Substitutions in an antibody Fv against TrmB

The target was the sugar-specific transcriptional regulator TrmB from Haloarchaeobius, possibly a single domain of it.

Target sequence: MSTQRAVLRQTTEPIPAELTSPTAKLIYLYLDTTGQSTVDEMQQSLDIPKLALFSVLGSLTDTGLVECDGDCYAAS

Starting Fv, numbered sequentially along each chain: VH: DVQLVESGGGLVQPGGSRKLSCSASGFTISDYLVHWVRQAPEKGLEWVAYISRKRGTTYYADTVKGRFTISRDDPKNTLFLQMTSLRSEDTAMYYCVRVFGVSINQLQMFWGQGTTLTVSS VL: DIVMTQATSSVPVTPGESVSISCRSSKSIDPENPRTSLYWFLQRPGQSPQLLIYRFSNRASGVPDRFSGSGSGTAFTLTISRLEAEDVGVYYCMQRYGRRSTFGAGTKLELK

All structures and outcomes here are computed predictions, not laboratory measurements.

The first mutant combined heavy S30K/G101A with light P34G. Light Pro34 had rested against target Phe54, Leu57 and Tyr73, heavy Gly101 had grazed target Glu18 and Thr63, and heavy Ser30 had no stable contact. Predicted engagement faded relative to the starting template. Heavy Ala101 met target Thr63, but light Gly34 only skimmed the hydrophobic patch, so losing the proline ring was a plausible cause.

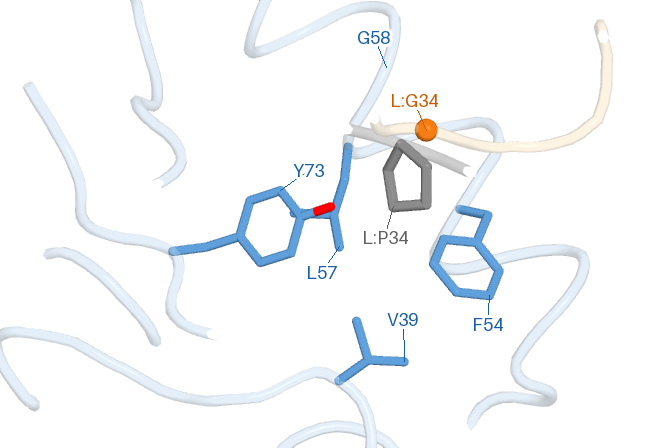
Light P34G near target Phe54, Leu57 and Tyr73, with the old side chain gray, the new one orange and target residues blue. Here and below, any dashes link polar atoms that lie close in one sampled model; the description keeps to bonds found in a majority of the models.

Heavy S103D replaced a CDR-H3 serine that brushed target Glu18. The modelled bond with the target was stronger, and this mutant became the template. Heavy Asp103 hydrogen-bonded to target Thr20, probably because a carboxylate reaches further than serine and is a good acceptor.

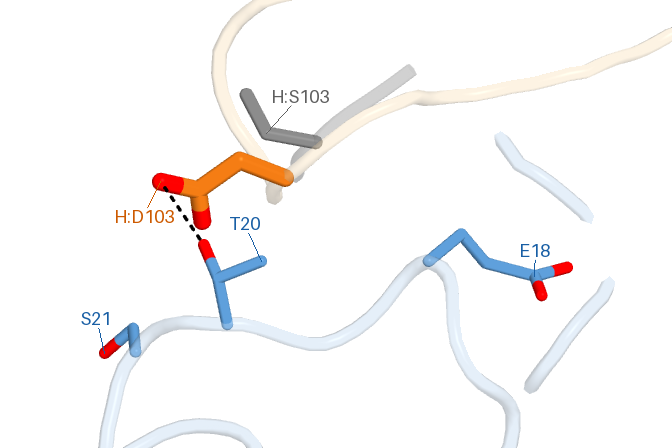
Heavy S103D with target Glu18, Thr20 and Ser21.

Heavy T57H came with light P34W/R99H. Heavy Thr57 had grazed target Glu67, light Arg99 had formed a salt bridge with it, and light Pro34 had covered the hydrophobic patch. The mutant was predicted to bind far less tightly than the template. Both histidines found hydrogen bonds, but the salt bridge disappeared and light Trp34 missed target Leu57. Tryptophan may have been too bulky for that surface.

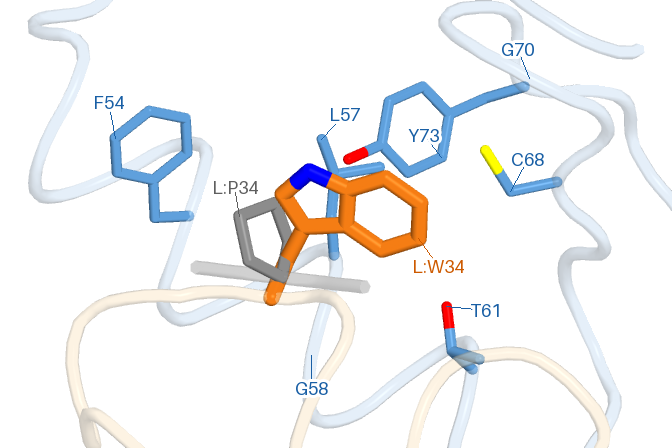
Light P34W with target Phe54, Leu57 and Tyr73.

Heavy L33F enlarged a CDR-H1 residue lying against target Gly64. The swap left a much weaker predicted binder. The ring still met that glycine, but light Arg35 lost its salt bridge to target Asp71 and heavy Arg55 its hydrogen bond to the target backbone. Extra bulk so close to the backbone may have shifted the whole Fv.

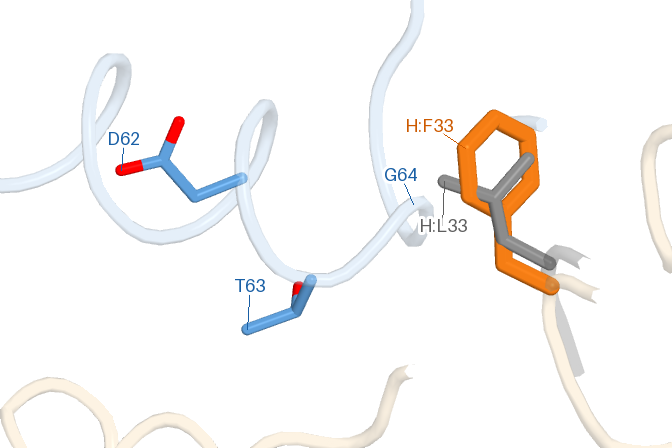
Heavy L33F with target Asp62, Thr63 and Gly64.

Heavy L107K was joined by light S37K/R99L. Heavy Leu107 had contacted target Asp62 and Thr63, light Ser37 had hydrogen-bonded to that aspartate, and light Arg99 had reached target Glu67 and Asp69. The mutant was expected to bind about as avidly as the template, which was kept. Light Lys37 paired with target Asp62 and bonded to target Gly58 and Thr61, perhaps offsetting the lost arginine salt bridge and the looser contact at heavy 107.

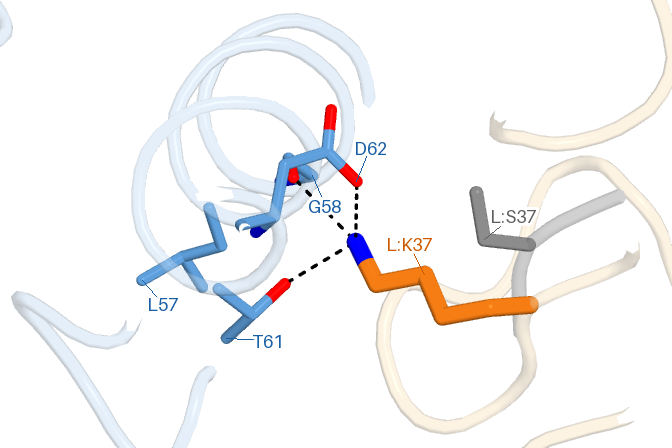
Light S37K with target Gly58, Thr61 and Asp62.

Heavy T57N altered the CDR-H2 threonine at the edge of target Glu67. Predicted engagement remained roughly steady, and the template stood. The asparagine also made only glancing contact, consistent with one small polar residue standing in for another.

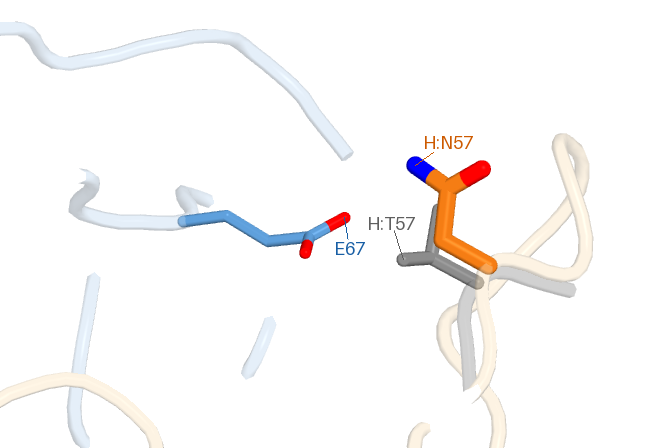
Heavy T57N with target Glu67.

Heavy S52R/R53Q was paired with light R55K. Heavy Ser52 had hydrogen-bonded to target Glu67, heavy Arg53 had engaged target Tyr28, Leu65 and Ser76, and light Arg55 had formed a salt bridge with target Asp62. The computed bond was far weaker than the template's. Heavy Arg52 gained a salt bridge to target Glu67, but heavy Gln53 and light Lys55 abandoned the original arginines' partners, which likely cost more.

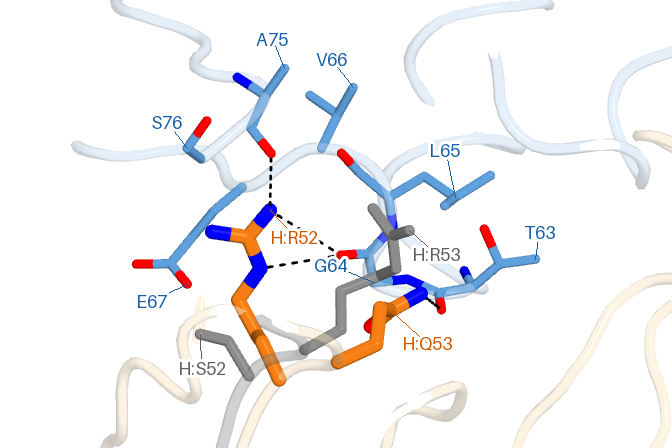
Heavy S52R/R53Q with target Thr63, Gly64, Glu67 and Ser76.

Heavy R53H with light P34V/R55H changed the same two arginines, along with the proline on target Phe54, Leu57 and Tyr73. Binding was predicted to be much less tight. No reliable docking emerged, so new contacts could not be read; disturbing three anchors together may have been too much.

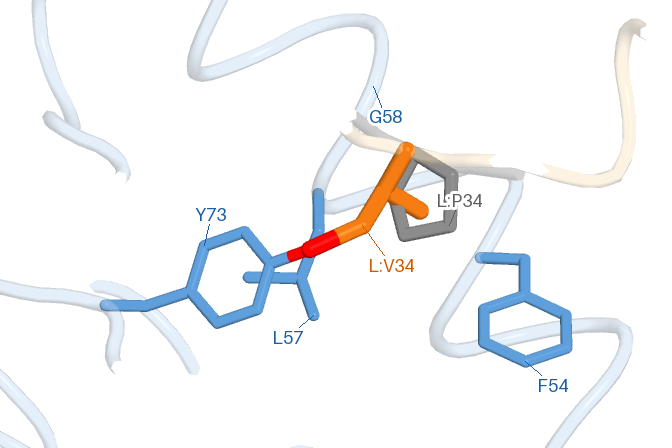
Light P34V with target Phe54, Leu57 and Tyr73.

Heavy R53K/D103I came with light R35H. Heavy Arg53 had hydrogen-bonded to target Tyr28 and heavy Asp103 to target Thr20, while light Arg35 had engaged target Cys68, Gly70 and Asp71. The swaps left a far weaker predicted binder. Its placement was again uncertain, and although isoleucine cannot supply a side-chain hydrogen bond, no single cause could be identified.

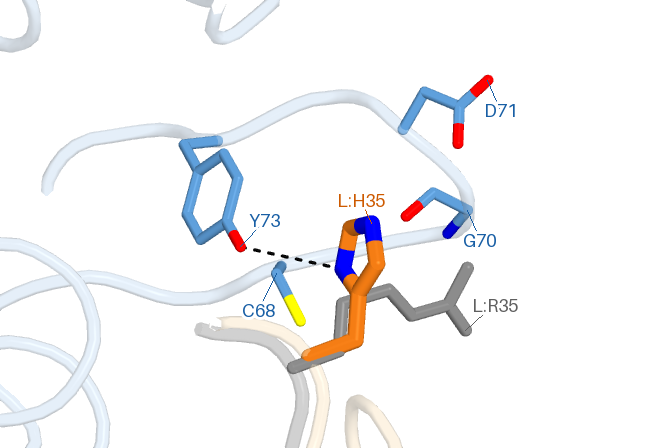
Light R35H with target Cys68, Gly70 and Asp71.

Heavy V102E put a charge on a residue that skimmed target Glu18. The mutant was expected to bind about as avidly as the template and was not adopted. The glutamate stayed on the fringe of target Ala17 and Glu18, probably exposed enough to escape much repulsion.

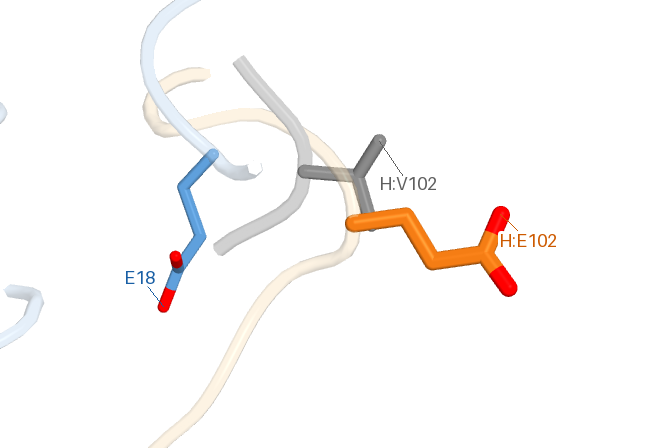
Heavy V102E with target Glu18.

Heavy Y50N/D103K was combined with light S37L. Heavy Tyr50 had grazed target Glu67, while heavy Asp103 and light Ser37 had hydrogen-bonded to target Thr20 and Asp62, respectively. Predicted engagement faded sharply. Heavy Asn50 held no stable contact, heavy Lys103 merely brushed target Glu18, and light Leu37 leaned on target Thr61. Losing both hydrogen bonds was the likely problem.

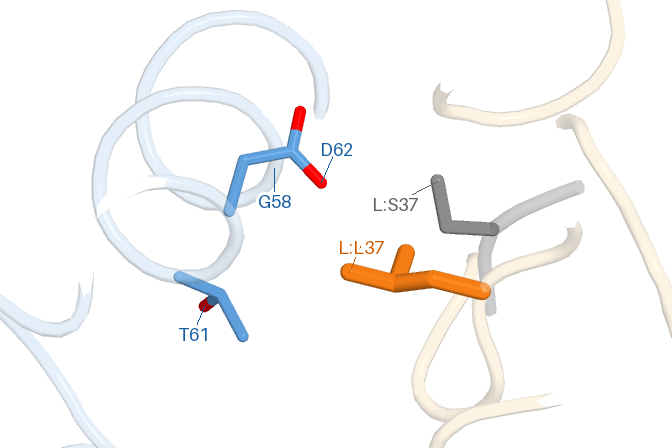
Light S37L with target Gly58, Thr61 and Asp62.

Heavy D103T/I104F came with light R99Y. Heavy Asp103 had held target Thr20, heavy Ile104 had lain against target Ser59, and light Arg99 had paired with target Glu67. The modelled bond was weaker than the template's. Heavy Phe104 added contact with target Val56 and light Tyr99 made a backbone hydrogen bond to target Cys68, but these apparently did not repay the lost links to the threonine and glutamate.

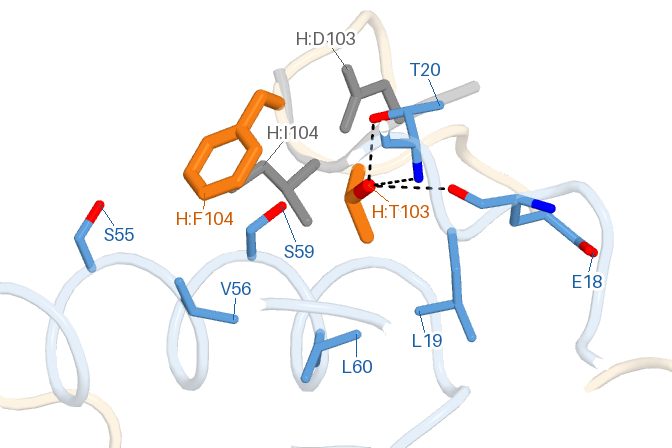
Heavy D103T/I104F with target Glu18, Thr20, Val56 and Ser59.

Heavy K54R/T57N was joined by light G98E. Heavy Lys54 and Thr57 had only grazed target Ser76 and Glu67, respectively, and light Gly98 had no stable partner. The mutant was predicted to bind more tightly and became the template. Heavy Arg54 formed salt bridges with target Glu13 and Asp32, and heavy Asn57 hydrogen-bonded to target Glu67. Light Glu98 met target Cys68 and the Gly70 backbone, despite the like charge of Asp69 nearby. Since heavy T57N alone had been neutral, the gain probably involved the other substitutions, with arginine's broad charged tip well suited to two acids.

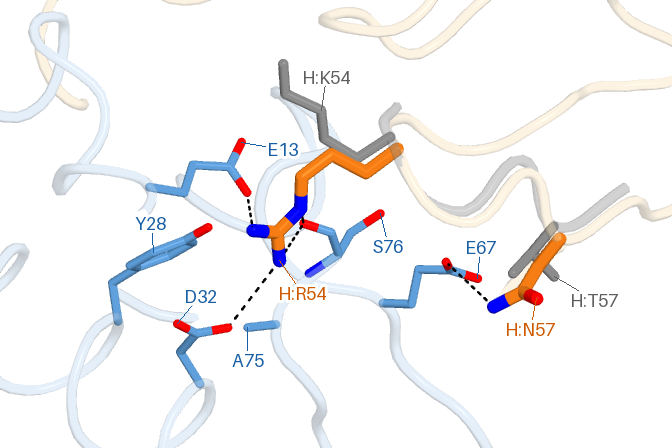
Heavy K54R/T57N with target Glu13, Asp32, Glu67 and Ser76.

Light E32Y replaced a CDR-L1 glutamate that brushed target Leu51 and Phe54. The swap left an about equally good predicted binder, and the template stayed. The tyrosine only skimmed target Phe54, seemingly too peripheral to exploit the hydrophobic surface.

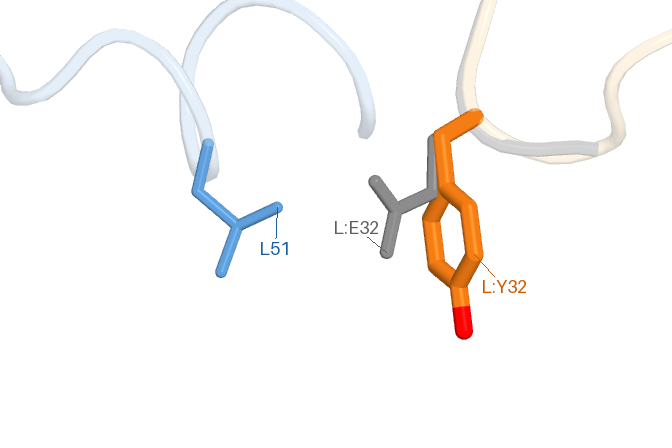
Light E32Y with target Leu51.

Heavy L33V/R54Y came with light P34A. Heavy Leu33 had rested on target Gly64, heavy Arg54 had bridged target Glu13 and Asp32, and light Pro34 had covered the hydrophobic patch. The mutant was expected to bind far less avidly. Heavy Val33 kept its contact, but heavy Tyr54 lacked the salt bridges and light Ala34 missed target Phe54. Either loss could have contributed.

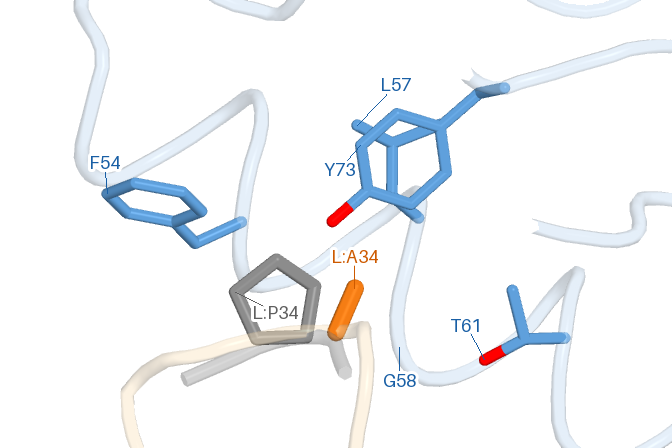
Light P34A with target Phe54, Leu57, Thr61 and Tyr73.

Heavy G101A, now alone, changed the glycine bordering target Glu18 and Thr63. Predicted engagement remained about steady, so the template was retained. The alanine touched both just as lightly, suggesting that a methyl group was tolerated and that the first mutant had suffered from its other substitutions.

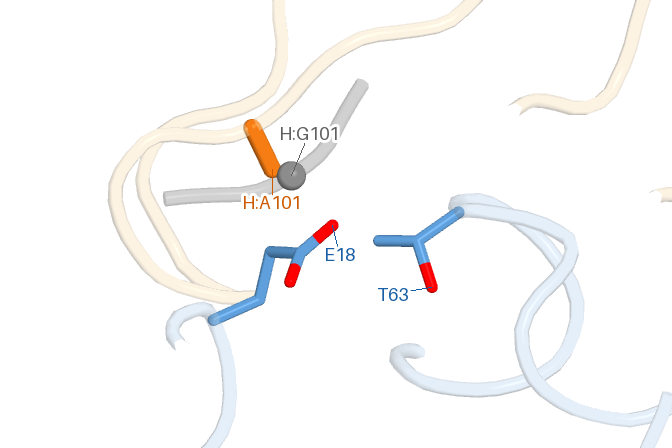
Heavy G101A with target Glu18 and Thr63.

Heavy S52A/L107I was combined with light R99Q. Heavy Ser52 had hydrogen-bonded to target Glu67, heavy Leu107 had contacted target Asp62 and Thr63, and light Arg99 had formed salt bridges with target Glu67 and Asp69. The computed bond was stronger, making this the template. Heavy Ile107 kept the leucine's contacts, heavy Ala52 gave up the hydrogen bond, and light Gln99 lay against target Glu67 while bonding to the Cys68 backbone. The contacts did not readily explain a gain that came with fewer salt bridges.

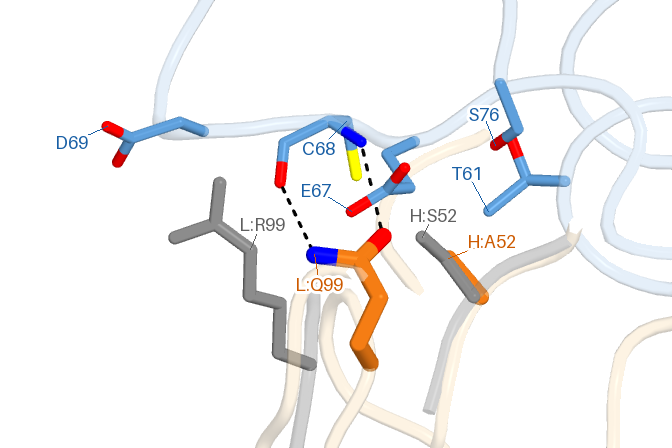
Heavy S52A and light R99Q with target Glu67, Cys68, Asp69 and Ser76.

Heavy V102D came with light E98G/Q99N. Heavy Val102 had grazed target Glu18, while light Glu98 and Gln99 had together lined target Glu67 through Gly70. The mutant was predicted to bind less tightly, and the template stood. Heavy Asp102 pressed against the like-charged target Glu18, light Gly98 lost the hydrogen bond to target Gly70, and light Asn99 kept its backbone bond but no longer lay against target Glu67. Shortening the CDR-L3 side chains plausibly loosened the fit.

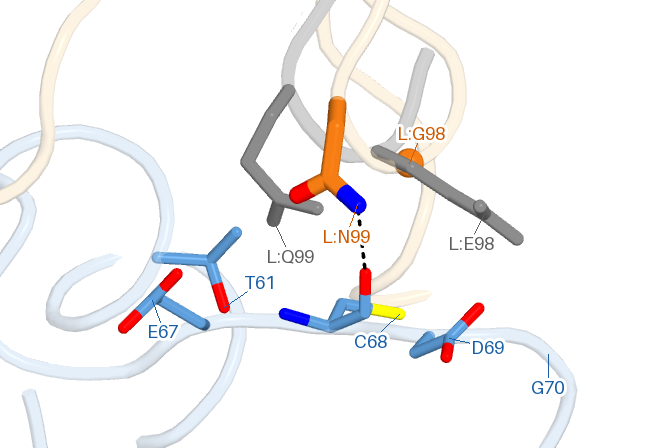
Light E98G/Q99N with target Glu67, Cys68, Asp69 and Gly70.

The best design carried heavy S52A/K54R/T57N/S103D/L107I and light G98E/R99Q. It was predicted to bind far better than the starting Fv, with a confidently modelled interface.

Final sequence: VH: DVQLVESGGGLVQPGGSRKLSCSASGFTISDYLVHWVRQAPEKGLEWVAYIARRRGNTYYADTVKGRFTISRDDPKNTLFLQMTSLRSEDTAMYYCVRVFGVDINQIQMFWGQGTTLTVSS VL: DIVMTQATSSVPVTPGESVSISCRSSKSIDPENPRTSLYWFLQRPGQSPQLLIYRFSNRASGVPDRFSGSGSGTAFTLTISRLEAEDVGVYYCMQRYEQRSTFGAGTKLELK

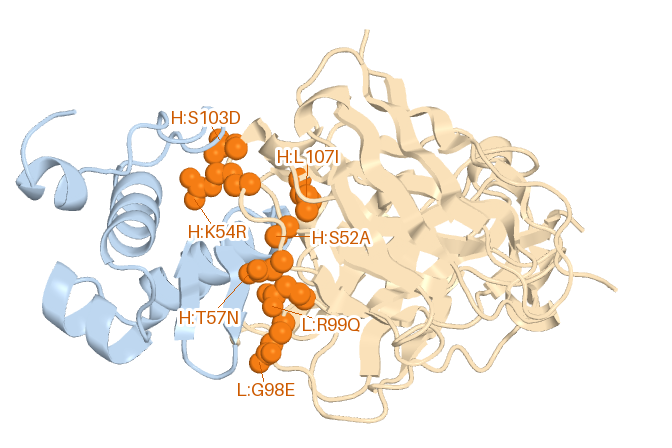
The final complex, with the target pale blue, the binder pale orange and side chains that differ from the start as orange spheres.

The predictions favored an aspartate at heavy 103 for target Thr20, and arginines at heavy 53 and 54 for target Tyr28, Ser76, Glu13 and Asp32. They favored hydrogen-bond donors around target Asp62, supplied by light Ser37, Tyr39, Arg55 and Arg96, and around target Glu67, supplied by heavy Asn57 and Tyr59. Light Arg35, Glu98 and Gln99 provided long polar side chains for the target backbone at Cys68 and Gly70. Compact nonpolar residues suited the rest: light Pro34 on target Phe54, Leu57 and Tyr73, heavy Leu33 on target Gly64, and heavy Val99 and Ile107 on target Thr63.

The clearest substitution to avoid was phenylalanine at heavy 33. Every mutant that replaced light Pro34 or Arg55, or heavy Arg53 or Asp103, also fared worse in the predictions, though always with other substitutions present. Single substitutions at heavy 101, heavy 102 and light 32 changed little, and salt bridges from light 99 proved dispensable in the models, so positive charge appeared useful only where it fitted.